# Designing a minibinder for a T5 Orf172 domain protein

The target is the bacteriophage T5 Orf172 DNA-binding domain-containing protein from Thalassavirus.

Target sequence: MPKLVTNNRKQNLEKIEELFLERLKSEGITEALMGKMVKTFYGTAPWYSARSRKAQKSRRQMFYYMGHSLLLLCKKHSIPTKAGFVYAVTNKTFPNCVKLGHTKDCEDRLMQYQTHSPLKDYEMTWQQFTLDSYAAEQKLLSLFERIRPNGEWVSLQTEDTLKLKQLLNKSFKSLSY

Starting minibinder: MSEEIRRDLAEARAEVDPLRRRLDDGAGDDPDEADAIGRQIVKILLANPTALAAMLFELEARQ

The two are predicted to dock like this:
């Protein structure tokens, strides 16, 4: 029975994965799916419902990496999605300037920036998973003064640049997400 | 949810829990450590088709 059970289990798991991928195709990455994944892995953990800043940070990081897993799965199976990352890129050579953008893969996008820099001095200083990364980018851009019309570089005051992550976290929380 | 799937979820939790605890213990304040831990969690989830199936089974449980 172990060999037959192992073979049948393998076939059952492959069928279940196919059904899951069809659900991703038809419904996409949704807040409900994200919440289910987090609850499934952490719903009984003591920190899951705790109110401390550390517990809240851990929950946000788990939510981020669950979303990242679904993005990679969508990429692997060529499933289109609006989900992705909104990010901020900085360079010490251009202080008080931030480029806001969106991508499915922050690491790949940062390497694209570094291709044009012999010192590899671009930095992705902030990134957030979101269910519609283009919409999130556009909403964030609307909150800041652009250096050029229709550009994606924004100008910040020095005080805001010194607390860039805090500024962007507050701005992102103010969006409908 | 079948017993096979519950066991596989428990195994995935057992792999993820030490990584989560490192994030809670201060590794989450170091961007390089947080990124490395996050990548490990992603690998566990993608290598575990039972995590994918558990989401589907809970979505179908309302039938």
């Amino acid at each position: 029975m172990p060999k037959l059970v192992t073979n049948n289990r393998k076939q059952n798991l492959e069928k279940i994965e196919e059904l899951f991928l069809e659900r991703l195709k038809s419904e996409g990455i949704t807040e409900a799916l994200m919440g289910k994944m987090v609850k499934t892995f952490y719903g009984t953990a003591p920190w899951y419902s705790a109110r401390s800043r550390k517990a809240q940070k851990s929950r946000r990081q788990m939510f981020y990496y669950m979303g990242h897993s679904l993005l990679l799965l969508c990429k692997k199976h060529s499933i289109p999605t609006k989900a992705g990352f909104v990010y901020a890129v900085t360079n010490k050579t251009f202080p008080n300037c931030v480029k806001l953008g969106h991508t499915k893969d922050c690491e790949d996008r940062l390497m694209q920036y570094q291709t044009h820099s012999p010192l590899k001095d671009y930095e992705m200083t902030w990134q957030q998973f979101t269910l519609d990364s283009y919409a999130a980018e556009q909403k964030l851009l609307s909150l800041f003064e652009r250096i050029r019309p229709n550009g994606e570089w924004v100008s910040l005051q020095t005080e805001d640049t010194l607390k860039l992550k805090q500024l962007l976290n507050k701005s992102f929380k103010s969006l409908s997400y | 949810m079948s017993e096979e799937i519950r066991r596989d979820l428990a195994e995935a939790r057992a792999e993820v829990d030490p990584l989560r605890r490192r994030l809670d213990d201060g590794a989450g304040d170091d961007p390089d450590e947080a990124d490395a831990i996050g990548r490990q969690i992603v690998k566990i989830l993608l290598a575990n088709p039972t995590a994918l199936a558990a989401m589907l089974f809970e979505l179908e449980a309302r039938q």

All structures, and every judgment of whether a substitution helps, harms or preserves binding, are computed rather than measured.

1. When G38T/L45N/F57L is modeled in the binder's second helix, the complex is predicted to be destabilized. In the parent, here the starting design, L45 rests against target F41, M66 and S69, F57 lies on target I16, and G38 grazes target Y65. The candidate cannot be placed reliably on the target. Putting a polar asparagine among the mostly hydrophobic neighbors of position 45 is a plausible cause, though the three effects cannot be separated.

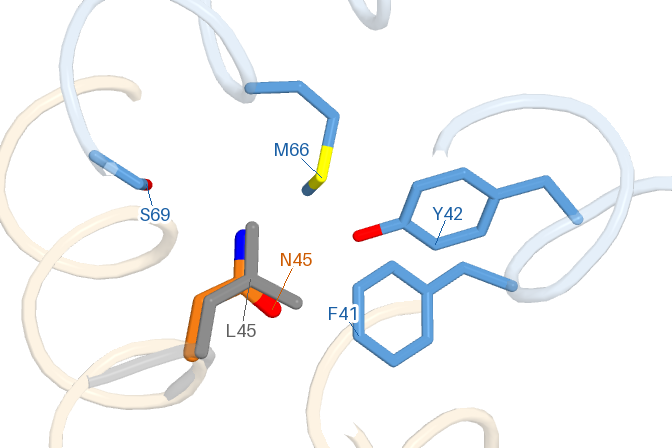
Binder L45N beside target F41, Y42, M66 and S69, with the old side chain in gray, the new one in orange and target residues in blue. The close-ups each come from a single predicted structure, whose polar contacts are dashed; the text goes by what most predictions agree on, which may be fewer bonds.

2. Predicted affinity for the M55I variant stays about the same. Methionine and isoleucine at this second-helix position both meet target M37 and T40, which suggests that the patch accepts either a flexible or a branched hydrophobic side chain. The parent is kept.

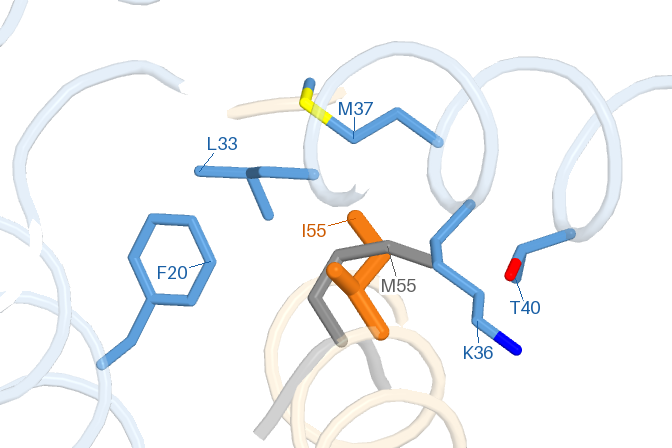
Binder M55I with target F20, L33, K36, M37 and T40.

3. As far as binding the target goes, R13L/D24H/L52N is predicted to be detrimental. On the parent's first helix, R13 hydrogen bonds to the backbone of target T40 and F41, and D24 to target K54 and S58. On the second, L52 only brushes target F20. Leucine cannot make arginine's side-chain hydrogen bonds, but the candidate's placement is too uncertain to show which substitution matters, and none is retained.

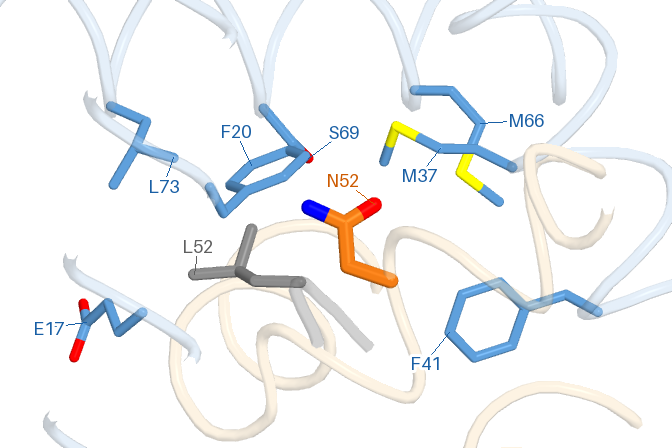
Binder L52N, overlaid on the parent's pose, near target F20, M37, F41 and M66.

4. Against the target, D35E/G38A/L59E makes for a worse predicted binder. All three sites are on the second helix, where the parent's D35 and G38 skim target Y65 and L59 leans on target K36. A glutamate might be expected to pair with that lysine, but it also gives up leucine's nonpolar surface. With no dependable model of the new complex, the cause stays open and the parent stands.

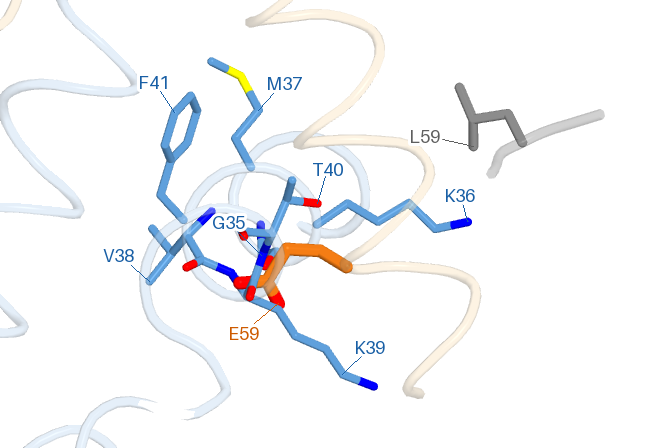
Binder L59E, overlaid on the parent's pose, beside target residues G35 through F41.

5. Modeling L9D in the first helix gives a less stable predicted complex. The parent's leucine lies against target F41, whereas the candidate settles into no clear binding position. Aspartate is short, charged and costly to remove from water, so it probably makes a poor neighbor for the aromatic ring. L9 stays.

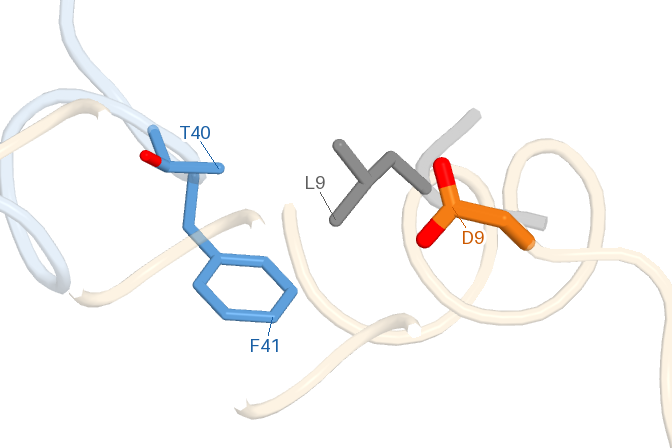
Binder L9D, overlaid on the parent's pose, with target T40 and F41.

6. Predicted affinity for the R13E variant goes down. Binder R13 both lies against target F41 and hydrogen bonds to the backbone there and at T40. Glutamate is shorter and cannot donate hydrogen bonds to backbone carbonyls, which may explain the loss, although its own contacts are unresolved. The leucine in candidate 3 lacks the same ability. R13 is kept.

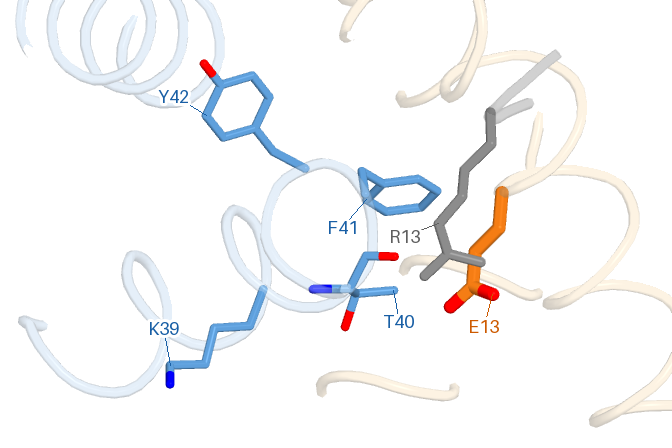
Binder R13E with target K39, T40, F41 and Y42.

7. For binding the target, E58Y in the second helix is predicted to be detrimental. The parent's glutamate makes only glancing contact with target T40, and the tyrosine variant yields no trustworthy complex. The contacts do not explain this result, and the substitution is dropped.

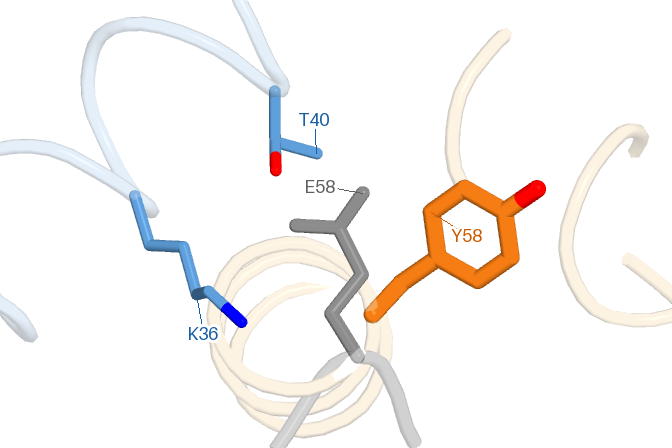
Binder E58Y, overlaid on the parent's pose, with target K36 and T40.

8. D25E/L52R/L59Q is expected to make a worse binder against this target. In the parent, first-helix D25 just reaches target K54, L52 brushes target F20, and L59 rests on target K36. The new contacts cannot be assigned. As in candidates 3 and 4, a loss accompanies polar replacement of L52 or L59, suggesting that these sites prefer hydrophobic residues, though neither replacement is made alone. The parent is unchanged.

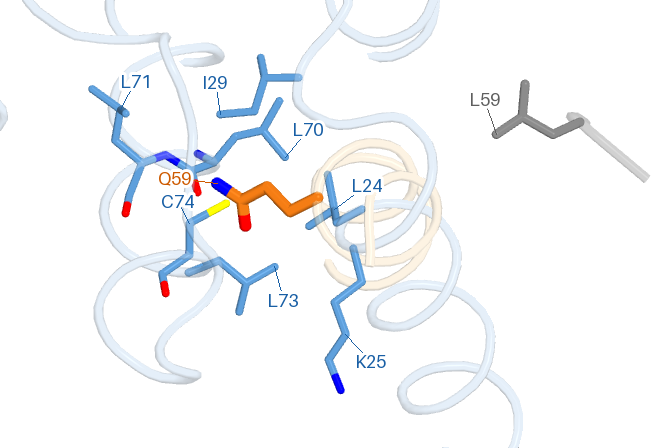
Binder L59Q, overlaid on the parent's pose, with target residues including L24, I29, L70 and L73.

9. When G28Q/A34I/G38Y is modeled, the complex is predicted to be destabilized. The parent's G28, in the loop between the helices, forms a backbone hydrogen bond with target K57. On the second helix, A34 forms one with target Y65, which G38 also grazes. Three small residues become much larger, so crowding or an altered loop could be why the candidate finds no convincing fit. It is set aside.

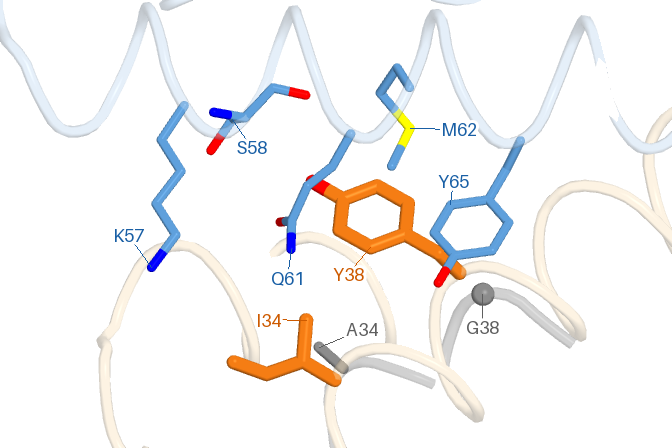
Binder G38Y and A34I, overlaid on the parent's pose, with target K57, Q61, M62 and Y65.

10. Predicted affinity for the M1L/D24E/V42I variant goes up sharply. Binder position 1 has no persistent target contact before or after. At position 24, hydrogen bonds with target K54 and S58 give way to contact between the longer glutamate and target W47. On the second helix, V42 touches target Y65 and H68, and I42 touches H68. Elsewhere, binder G28 gains a backbone hydrogen bond with target Q61, and L45 loses target S69. Isoleucine's extra carbon may fill space better, but these shifts do not clearly explain so large a gain. All three substitutions pass into the new parent.

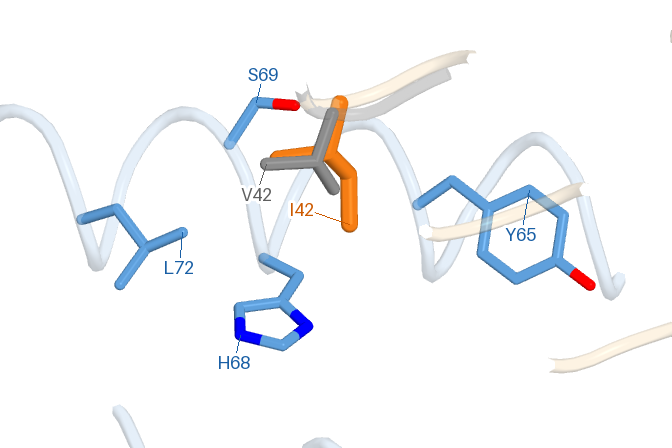
Binder V42I with target Y65, H68, S69 and L72.

11. As far as binding goes, R39L is predicted to be strongly detrimental. On the second helix, R39 forms a salt bridge with target E107, a charge pairing that leucine cannot supply. The candidate has no reliable bound arrangement, consistent with the bridge helping to hold the helix in position. R39 is retained.

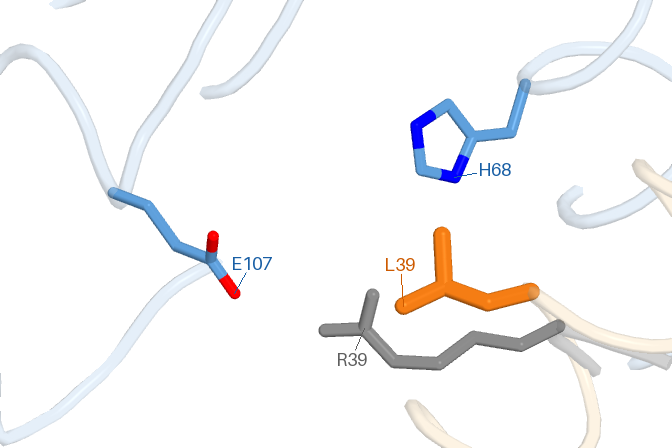
Binder R39L with target H68 and E107.

12. Against the target, P31E makes for a far better predicted binder. Proline, near the start of the second helix, has no lasting target contact, whereas glutamate forms a salt bridge with target K165. The new charge pair appears to outweigh the loss of contact between binder R20 and target W47, and between binder L45 and target F41. An idle position can thus become useful when an opposite charge is within reach. E31 joins the parent.

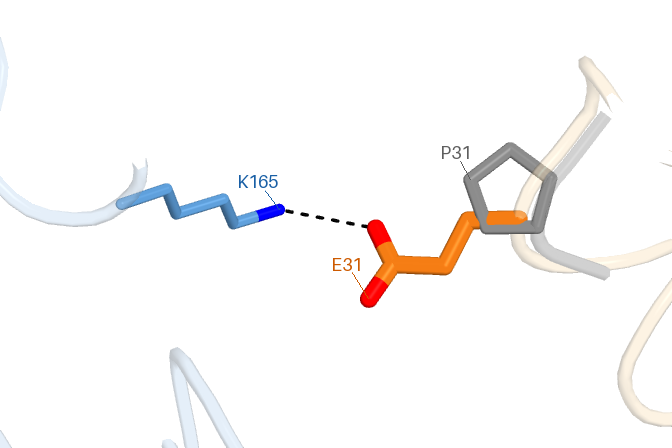
Binder P31E with target K165.

13. When L1M/E24D/I42V is modeled, the predicted complex is greatly destabilized. This reverses candidate 10 while keeping E31. Binder position 1 stays free of steady contacts, and D24 hydrogen bonds to target S58 where E24 only skims K54, A55 and S58. In this parent I42 reaches both target Y65 and H68, but V42 keeps only H68. Binder L45 regains target F41. Reduced packing at position 42 is a plausible cause, although three residues change together. The parent keeps L1, E24 and I42.

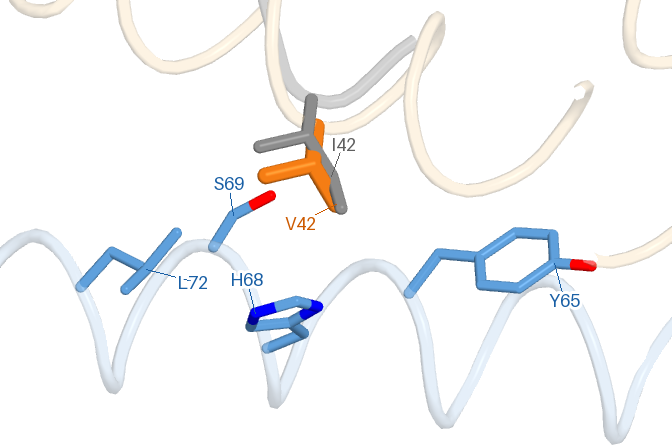
Binder I42V with target Y65, H68, S69 and L72.

14. Predicted affinity for the P49I variant goes up. In the second helix, proline lies against target E17, while isoleucine nestles among target M37, S69, L70 and L73. That largely hydrophobic pocket likely suits the branched side chain, and removing proline may also let the helix adjust. Contacts shift farther away too: binder A12 and R13 gain contacts with target F41, R20 trades target Y42 for W47, L23 leaves target M62, and G28 loses its hydrogen bond with target Q61. I49 is carried forward.

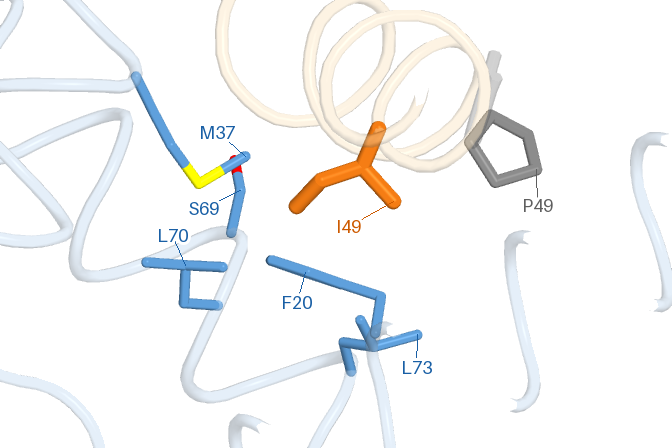
Binder P49I, with the earlier binder overlaid on the new pose, among target F20, M37, S69, L70 and L73.

15. For binding the target, L52I is predicted to be roughly neutral. In the current parent, L52 sits against target M37, T40, F41 and M66. Isoleucine keeps all but M66, and binder L59 loses target T40. The site seems to tolerate a change of shape when hydrophobic character is preserved. The parent keeps L52.

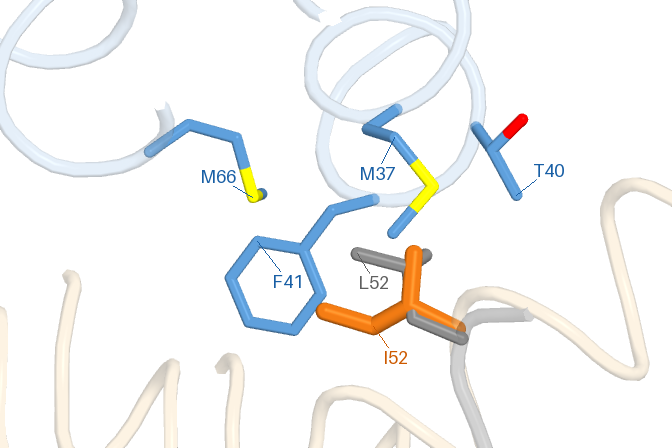
Binder L52I with target M37, T40, F41 and M66.

16. Against the target, L1M makes for an essentially unchanged binder in the prediction. The parent's N-terminal leucine now touches target N12, whereas methionine holds no steady contact. That interaction therefore appears to contribute little, and the parent stays as it is.

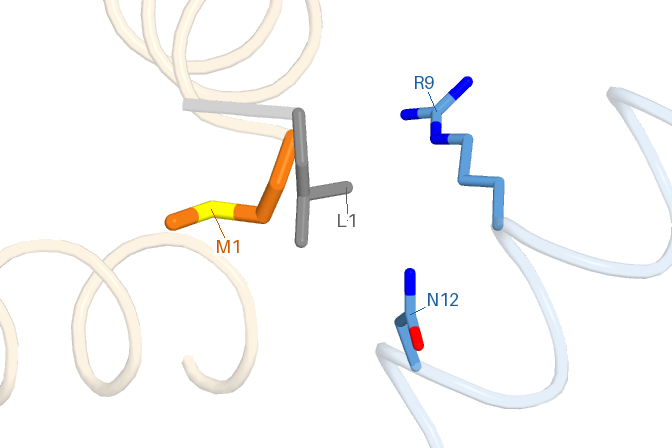
Binder L1M with target R9 and N12.

17. When E24D is modeled, the predicted stability of the complex is about the same. Binder E24 hydrogen bonds to target S58, while D24 rests against target K54 and the neighboring D25 gains a salt bridge with that lysine, perhaps in compensation. E24 is kept. Together with candidate 16, this points to position 42 as the main source of the large changes in candidates 10 and 13. That remains an inference, since position 42 is never changed alone and the parent has since acquired I49.

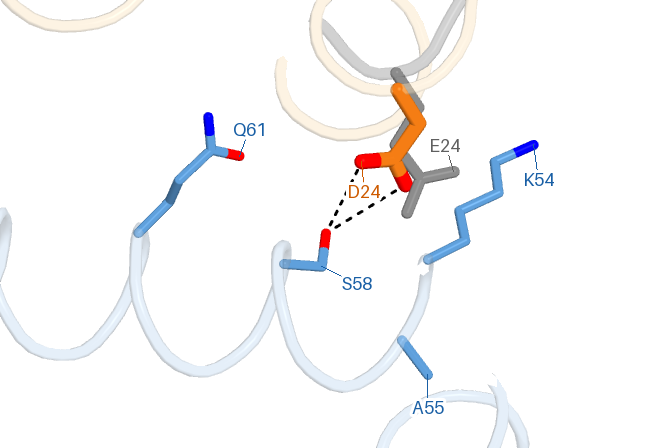
Binder E24D with target K54, A55, S58 and Q61.

The best design is candidate 14, which carries M1L/D24E/P31E/V42I/P49I and is predicted to bind far better than the starting minibinder.

Final sequence: LSEEIRRDLAEARAEVDPLRRRLEDGAGDDEDEADAIGRQIIKILLANITALAAMLFELEARQ

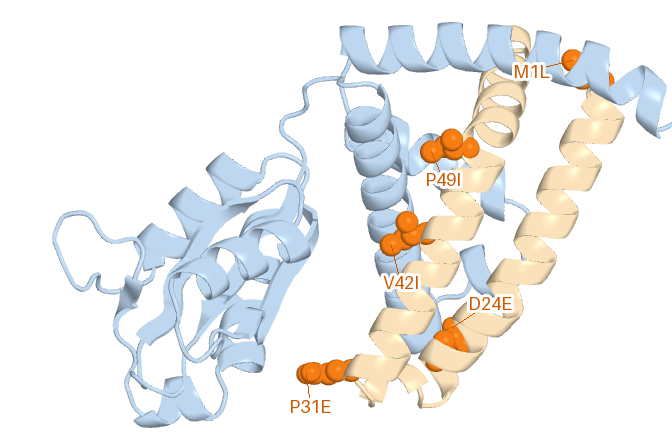
The whole final complex, with the target in pale blue, the binder in pale orange and the side chains that differ from the start as orange spheres.

The predictions favor a binder whose second helix presents a broad hydrophobic face. Isoleucine suits position 42, against target Y65, H68 and S69, and position 49, in the pocket of target M37, S69, L70 and L73. Binder L45 and L52 cover target F41 and M66, while F57 lies on target I16, L19 and F20. Isoleucine is tolerated at positions 52 and 55 but brings no predicted gain.

Around this face, the models favor complementary polar groups: glutamate at binder position 31 for target K165, and arginine at 13 for the backbone of target F41. Arginine is also preferred to leucine at 39, although its bridge to target E107 is not among the final contacts. Binder D8 pairs with target R9, and E60 with target R23 and K36, but neither is tested by substitution. Positions 1 and 24 accept the conservative swaps tried.

The predictions argue against acidic residues at binder positions 9 and 13, beside target F41, and against tyrosine at 58. More tentatively, because the evidence comes from combined substitutions, they disfavor polar residues at 45, 52 and 59 and added bulk at 28, 34 and 38.